The target is a NUDIX hydrolase from Exiguobacterium.

Target sequence: MKQWIGSAALCMNEEKKVLFVKNRDVQQWSLPSGGLEEGETPEQCCQREVFEETGYRISINQRLHIKRAIISSYQVETHYFLATCDERMATATIDSDIDEVNWWSIHEIERLELAFPEDLELIKRWSV

Starting binder sequence: GEEERERRQRRTFRALSDEIKALAAAGASAEELVAQFDRSLGEFSNQLSWNQYRFYVHLFFQLVKAKQ

Structure prediction before any mutation:
């Protein structure tokens, strides 16, 4: 069974908005996310991917959930973390796969075209 | 270079996505969709970024769910 492991970040700001990225390939919004590199923990992956995709440095607060999808001989495992954005580096390189970066409120998220609609329930649970 | 690799990855992802969507639209069963998914990832998974892989798996799951 092939296993693909990655991380996604739920970053909420003081206005209770959540950090999202719009993927260039699918033109849909999702939490900043990406796959583990050699030698990384899921936490390190999360911090690296958020920085690469958005330019924000984050502090990991806690792991919220591990989503697993098993299809045939493949497994995708996504670690979701609650995180706090510290600062955005003005010179950070944005990953070319990311078309837009924005902060959305819960009401706005409900109207977005989400790449992973099932993430909405997790976001609502932890954004109260 | 890296731009060329990224362009190939996008072409691969688009081709796989279009292919499995077309198969589903033609009335393929869940078993046929699983078989196509396995062949595609067995041959091409190393040519996808992790996000593209995740998007393809998600697309596949939605197509199979629609058959149930």
């Amino acid at each position: 069974m092939k296993q693909w492991i990655g991380s996604a970040a739920l970053c909420m700001n003081e206005e209770k908005k959540v950090l999202f990225v719009k993927n260039r390939d699918v033109q849909q919004w999702s939490l900043p996310s990406g796959g583990l590199e050699e030698g990384e923990t899921p936490e390190q992956c999360c911090q690296r991917e958020v920085f690469e995709e958005t330019g924000y440095r984050i502090s990991i607060n806690q792991r919220l959930h591990i989503k697993r999808a098993i299809i045939s001989s493949y497994q995708v495992e996504t670690h979701y973390f609650l995180a706090t954005c510290d600062e955005r580096m003005a010179t950070a390189t944005i990953d070319s796969d990311i078309d837009e970066v924005n902060w959305w409120s819960i009401h706005e998220i409900e109207r977005l075209e989400l790449a992973f609609p099932e993430d909405l329930e997790l976001i609502k649970r932890w954004s109260v | 270079g890296e731009e060329e690799r990224e362009r190939r990855q996008r072409r691969t992802f688009r081709a796989l996505s279009d292919e499995i969507k077309a198969l589903a639209a033609a009335g393929a069963s869940a078993e046929e969709l699983v078989a196509q998914f396995d062949r595609s990832l067995g041959e091409f998974s190393n040519q996808l970024s992790w996000n593209q892989y995740r998007f393809y798996v998600h697309l596949f799951f939605q197509l199979v769910k629609a058959k149930q």

All structures and effects on binding described here are computed predictions, not laboratory measurements.

## Round 1: Tyr53→Ile

Binding after Tyr53→Ile, in the binder's third helix, is predicted to be far stronger than for the starting design. The tyrosine rests against the target's Trp4 and Val76, while isoleucine keeps only Trp4. Elsewhere, binder residues Arg10, Leu41 and Gln52 settle against the target's Arg24, Trp4 and Asp25, respectively, so the smaller side chain may let the whole binder sit more snugly. This variant becomes the template, the design on which further swaps are made and against which they are judged.

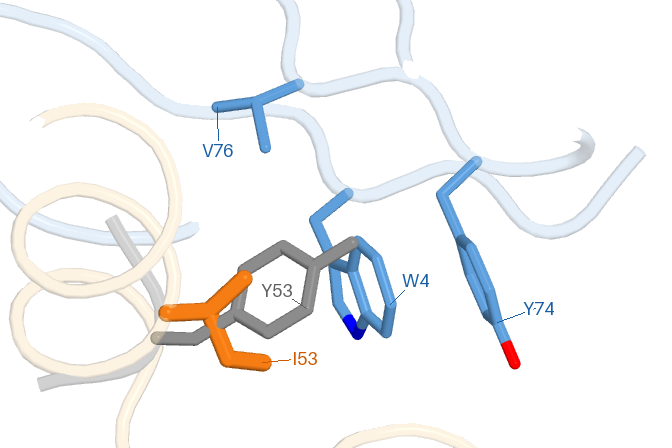
Tyr53→Ile, with the old side chain in gray, the new one in orange, and target residues Trp4, Tyr74 and Val76 in blue. Only one of the repeated predictions is pictured each time, with dashes for its possible hydrogen bonds; the text follows the consensus of the predictions, so the two can differ.

## Round 2: Phe13→Val and Trp50→Val

At first pass, Phe13→Val in helix 1 with Trp50→Val in helix 3 seems to hurt predicted binding badly. In the template, Phe13 lies against the target's Asp25 and Val26, and Trp50 covers a stretch of target strands including Trp4, Gly6, Gly34, Gly35 and Val76. Valine probably cannot fill the space of either ring, but the variant cannot be placed reliably, and neither swap can be blamed alone. Both are dropped.

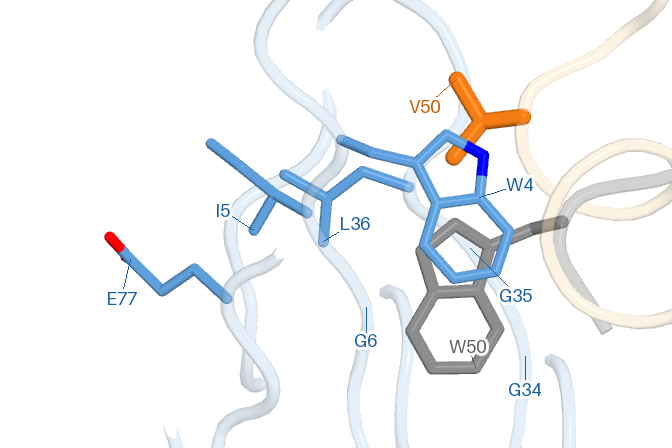
Trp50→Val near target residues Trp4, Ile5, Gly6, Gly34 and Gly35.

## Round 3: Glu6→Tyr and Asp38→Leu

The mutant carrying Glu6→Tyr in helix 1 and Asp38→Leu in helix 2 is classed as roughly neutral for predicted affinity. Glu6 hydrogen-bonds to the target's Ser96 but sits near the like charges of Asp95 and Asp97. Tyrosine instead lies along target residues Arg24, Asp25, Ser96 and Asp97 and hydrogen-bonds to Asp25. Leu38 trades a hydrogen bond with the target's Ser72 for packing against Ser72 and Tyr74. Gains and losses may cancel, and the template stays.

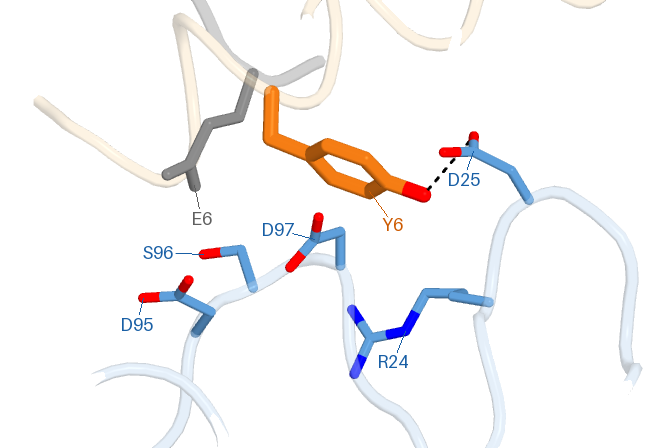
Glu6→Tyr among target residues Arg24, Asp25, Asp95, Ser96 and Asp97.

## Round 4: Phe13→Leu

The modeled complex suggests that Phe13→Leu greatly loosens binding relative to the template. Leucine still reaches the target's Asp25 but loses Val26, while the binder's Arg10 and Gln52 stop packing against the same target loop. Hydrophobicity alone appears insufficient here: the loop seems to need the breadth of a ring. Phe13 is retained.

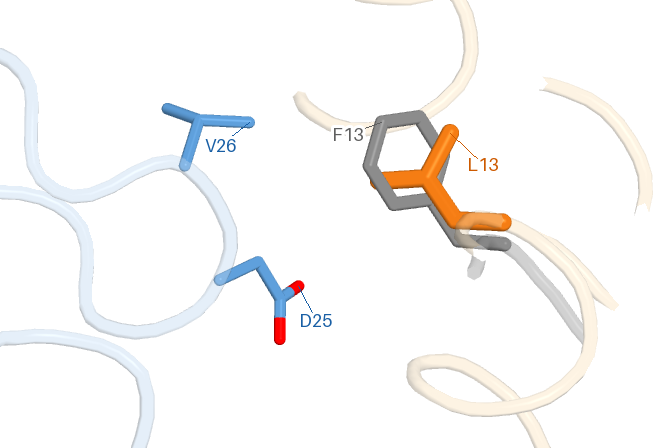
Phe13→Leu beside target residues Asp25 and Val26.

## Round 5: Ile53→Val

The binder is altered by Ile53→Val, and its predicted grip on the target is loosened. Both side chains touch the target's Trp4, so the contacts do not explain the difference. Since tyrosine also does worse, the position may favor an intermediate size. Ile53 stays.

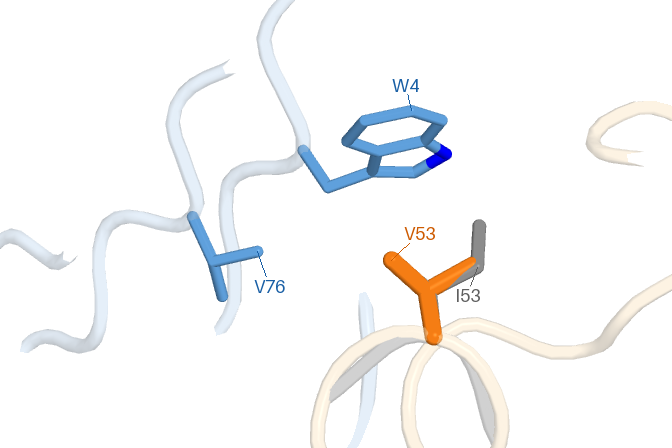
Ile53→Val with target residues Trp4 and Val76.

## Round 6: Phe55→Arg

Set against the template, the Phe55→Arg variant in helix 3 is far inferior in predicted binding. Phenylalanine nestles among the target's Asn23, Asp25, Val26, Ala115 and Phe116. With arginine, no dependable binding arrangement emerges. A flexible, charged side chain is plausibly a poor match for this partly nonpolar site, and the swap is discarded.

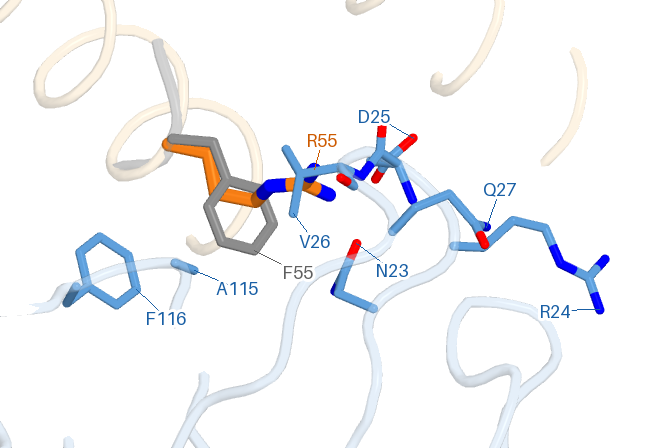
Phe55→Arg, laid onto the earlier design's pose, with target residues Asn23, Asp25, Val26, Ala115 and Phe116.

## Round 7: Glu6→Lys and Phe61→Gln

Binding after Glu6→Lys in helix 1 and Phe61→Gln in helix 3 is predicted to be stronger. Where glutamate faces the target's acidic Asp95 and Asp97, lysine forms a salt bridge with Asp95, and the binder's Glu3 takes over hydrogen bonding to the target's Ser96. Gln61 leans on the target's Ile71, as phenylalanine does. The charge reversal is the more visible change, but neither swap is tested alone. Both enter the template.

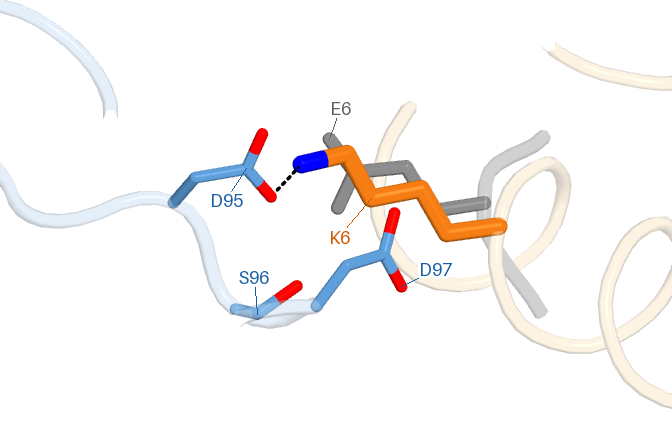
Glu6→Lys next to target residues Asp95, Ser96 and Asp97.

## Round 8: Leu41→Met

On a quick look, Leu41→Met in helix 2 seems neutral for predicted binding. Either side chain lies against the target's Trp4 and Tyr74, suggesting that these rings accept nonpolar partners of similar size. The template keeps Leu41.

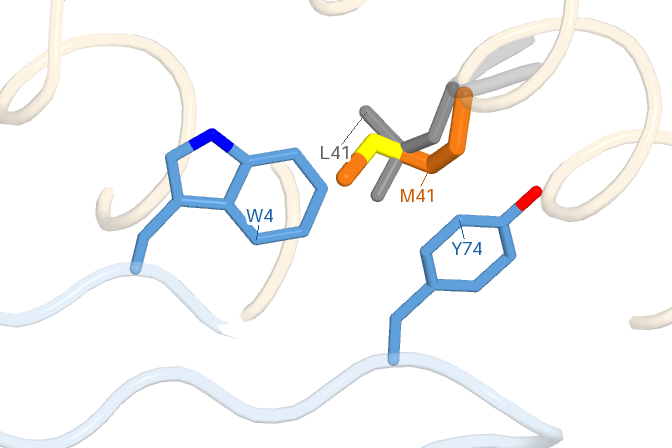
Leu41→Met with target residues Trp4 and Tyr74.

## Round 9: Asn46→Asp

The Asn46→Asp mutant, changed in the loop between helices 2 and 3, is computed to be about affinity-neutral. Asparagine only grazes the target's Lys2, whereas aspartate forms a salt bridge with it. The pairing may gain little because both charges already interact well with water. The swap is not carried forward.

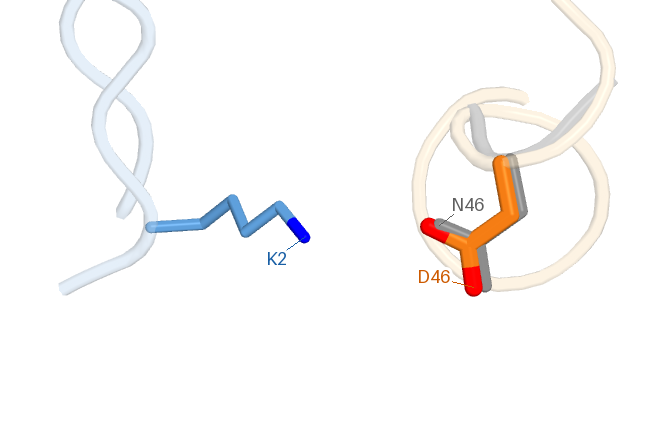
Asn46→Asp beside the target's Lys2.

## Round 10: Arg10→Asp and Ser45→Leu

Modeling suggests that Arg10→Asp in helix 1, together with Ser45→Leu in the loop, loosens binding sharply. Arg10 packs against the target's Arg24 and forms a salt bridge with Asp97. Aspartate gives up both and puts negative charge near the target's Asp25 and Asp97.

Leu45 keeps serine's contact with the target's Trp4 and adds Tyr74, but the binder's Leu41 loses Trp4, and its Glu3 and Gln52 lose hydrogen bonds. A new salt bridge from the binder's Arg14 to the target's Asp25 does not make up the difference. Charge repulsion is a likely contributor, though the swaps are not separated. Neither is kept.

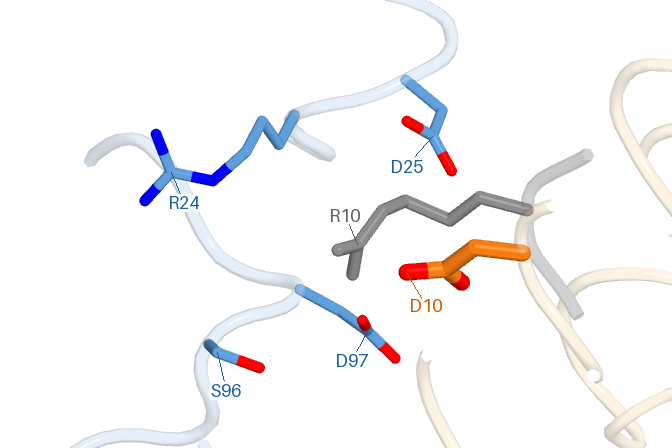
Arg10→Asp among target residues Arg24, Asp25, Ser96 and Asp97.

## Round 11: Asn46→Arg

Altering the binder by Asn46→Arg leaves its predicted grip about as it was. The faint touch on the target's Lys2 gives way to no lasting contact. With neither charge making much difference, this loop position appears peripheral, and Asn46 remains.

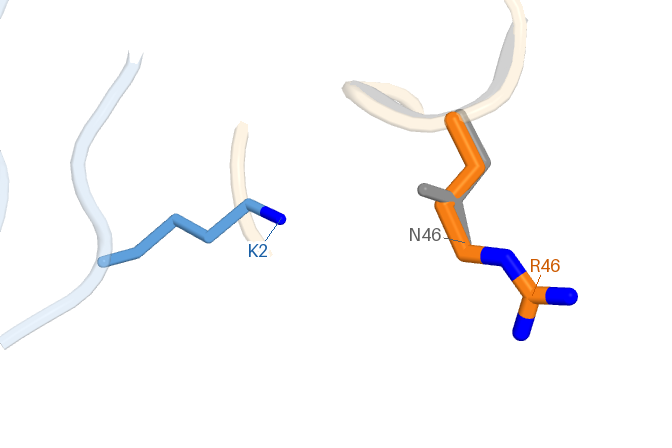
Asn46→Arg near the target's Lys2.

## Round 12: Gly42→Leu and Ser45→Val

Compared with the template, the variant with Gly42→Leu in helix 2 and Ser45→Val in the loop shows inferior predicted binding. The backbone of Gly42 hydrogen-bonds to the target's Tyr74, which leucine merely brushes. Val45 still meets the target's Trp4, but the binder's Leu41 no longer does, and its Asn51 and Arg54 lose hydrogen bonds to the target's Glu53 and Tyr80. The added bulk may nudge the binder out of its seat. Both swaps are dropped.

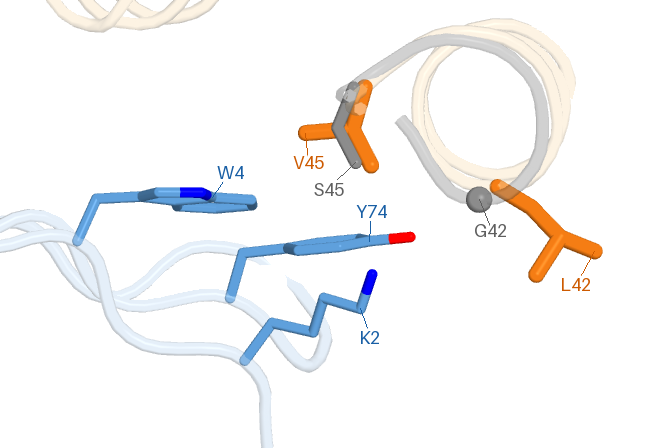
Gly42→Leu and Ser45→Val with target residues Lys2, Trp4 and Tyr74.

## Round 13: Glu3→Ile and Arg54→Pro

Binding after Glu3→Ile in helix 1 and Arg54→Pro in helix 3 is expected to be far weaker. Ile3 loses the hydrogen bond to the target's Ser96. Arg54 hydrogen-bonds to the target's Ser33 and Tyr80 and rests on Phe116, while proline scarcely reaches Ile71 and Phe116.

The binder shifts: its Ile53 picks up the target's Tyr74, but its Leu41 and Ser45 leave Trp4, and Gly42 loses its backbone bond. Proline lacks the amide hydrogen that a helix relies on, so it may distort helix 3. The template is unchanged.

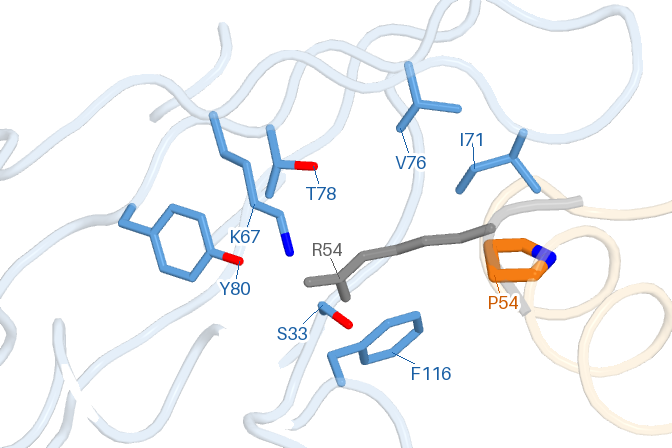
Arg54→Pro with target residues Ser33, Lys67, Ile71, Tyr80 and Phe116.

## Round 14: Trp50→Met and Arg54→Met

A quick assessment of Trp50→Met with Arg54→Met points to a large loss of predicted binding. Met50 retains the target's Trp4, Ile5 and Gly35 but no longer covers Gly6, Ser33, Gly34, Val76 or Thr78. Met54 touches the target's Val76 and Phe116 without arginine's hydrogen bonds. The binder's Asn51 also loses a bond to the target's Ser33, although Lys6 gains a salt bridge with the target's Asp97. Glycines leave a flat surface that a ring probably covers better than a thin chain, but both swaps may contribute. Neither is adopted.

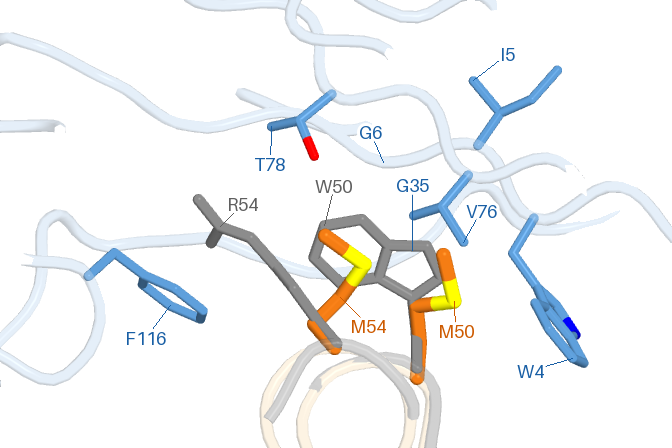
Trp50→Met and Arg54→Met with target residues Trp4, Gly6, Gly35, Val76 and Phe116.

## Round 15: Leu41→Phe and Phe55→Tyr

The mutant combining Leu41→Phe and Phe55→Tyr is predicted to be affinity-reducing. Phe41 keeps the target's Trp4 and Tyr74. Tyr55 keeps all of phenylalanine's partners and adds a hydrogen bond to the target's Asn23, while the binder's Lys6 gains one to the target's Ser96. These contacts do not account for the decline, though crowding or the cost of burying a hydroxyl might. The template stands.

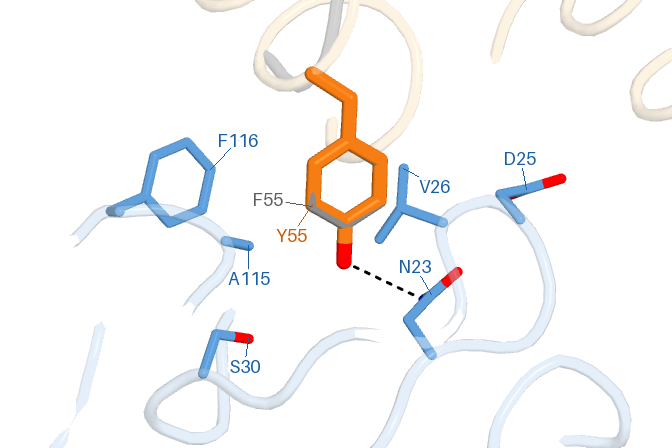
Phe55→Tyr among target residues Asn23, Asp25, Val26, Ala115 and Phe116.

## Round 16: Trp50→Phe and Arg54→Glu

The modeled complex suggests that Trp50→Phe with Arg54→Glu leaves binding essentially unchanged. Phe50 covers most of tryptophan's footprint, including the target's Gly6, Gly34 and Gly35. Glu54 stays against the target's Phe116, hydrogen-bonds to Thr78 instead of Ser33 and Tyr80, and removes a like charge near Lys67. The binder's Asn51 loses its bond to the target's Glu53. Arginine thus appears replaceable, at least in this pairing, but the swaps are not kept.

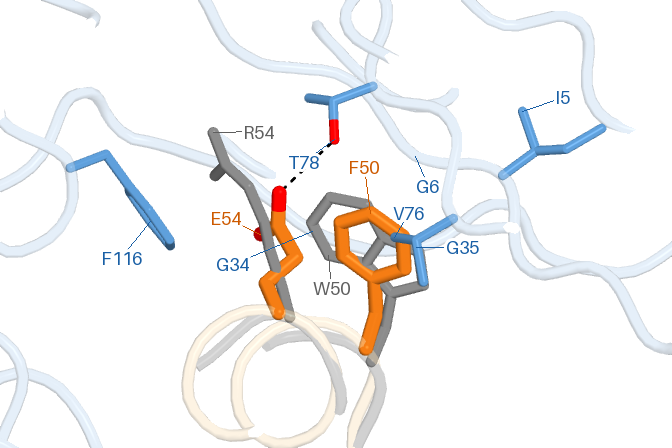
Trp50→Phe and Arg54→Glu with target residues Gly6, Gly34, Gly35, Thr78 and Phe116.

## Round 17: Phe13→Thr and Arg54→Leu

The binder is altered by Phe13→Thr and Arg54→Leu, and its computed grip becomes much looser. Threonine makes no stable contact with the target's Asp25 or Val26, and the binder's Arg10 slips off the target's Arg24. Leu54 meets the target's Val76 and Phe116 but cannot supply arginine's hydrogen bonds, and the binder's Asn51 loses the target's Glu53. The result echoes Phe13→Leu, although position 54 may share the blame. Both swaps are discarded.

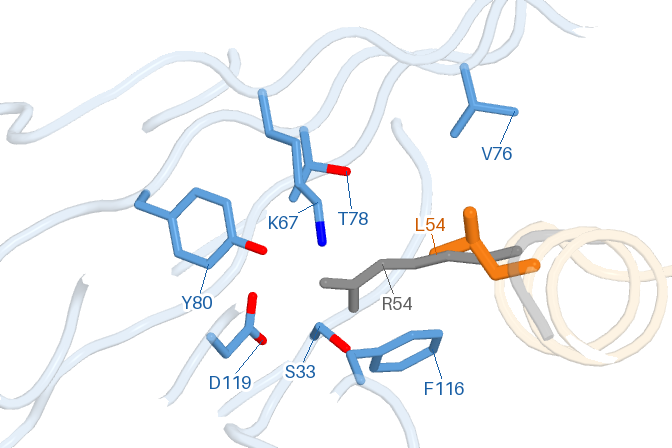
Arg54→Leu with target residues Ser33, Val76, Tyr80 and Phe116.

## Round 18: Gly42→Ala and Trp50→Phe

Set against the template, the variant with Gly42→Ala and Trp50→Phe is practically indistinguishable in predicted binding. Unlike leucine, alanine preserves the backbone hydrogen bond to the target's Tyr74, and Phe50 keeps all of tryptophan's target partners except Ser33. Binder residues Asn46, Arg54 and His58 gain contacts with the target's Lys2, Thr78 and Pro117, respectively, while Asn51 loses its bond to the target's Glu53. Both conservative swaps seem tolerated, but the template stays.

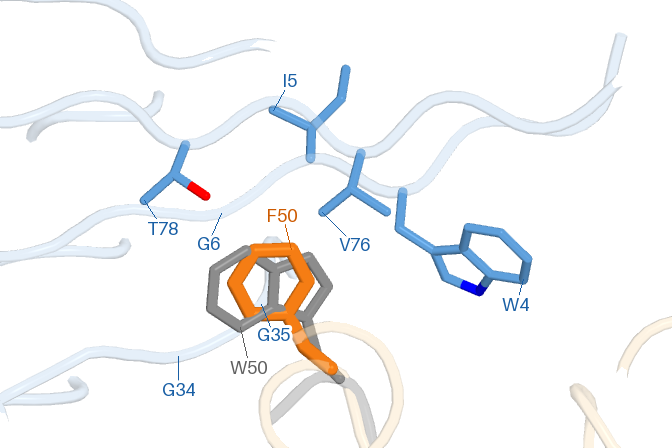
Trp50→Phe with target residues Trp4, Gly6, Gly34, Gly35, Val76 and Thr78.

## What the predictions favor

The best design overall is the template from round 7. It carries Glu6→Lys, Tyr53→Ile and Phe61→Gln, has a confidently modeled interface, and is predicted to bind far better than the start.

Final binder sequence: GEEERKRRQRRTFRALSDEIKALAAAGASAEELVAQFDRSLGEFSNQLSWNQIRFYVHLFQQLVKAKQ

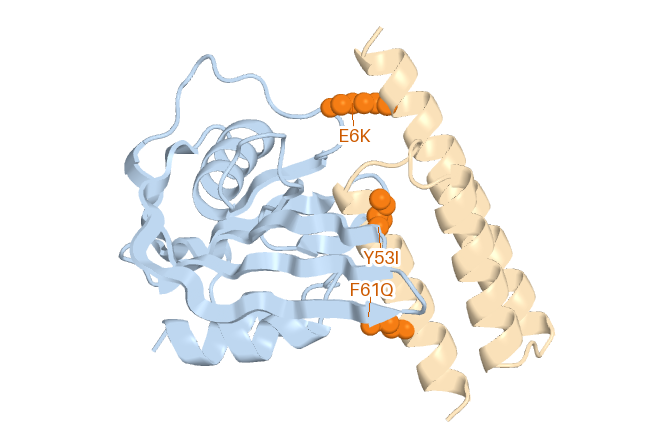
The whole final complex, with the target in pale blue, the binder in pale orange, and side chains that differ from the start as orange spheres.

The predictions favor aromatic anchors on the binder: phenylalanine at 13 against the target's Asp25 and Val26, tryptophan or phenylalanine at 50 over its glycine-rich strands, and phenylalanine at 55 between its Val26 and Phe116 loops. Beside the target's Trp4, they prefer isoleucine at binder position 53 and accept leucine or methionine at 41.

Around this core, they favor positive side chains at binder positions 6 and 10, facing the target's Asp95 and Asp97, along with glycine or alanine at 42 and a side chain that can hydrogen-bond at 54. These preferences are less certain because they come from paired swaps. Position 46 tolerates either charge, and 61 does not appear to need a ring.

The changes to avoid are those that accompany weaker predicted binding: removing an anchor's ring, tyrosine or valine at 53, an acid at 10, added bulk at 42 and 45, proline or a nonpolar side chain at 54, and enlarging 41 and 55 together.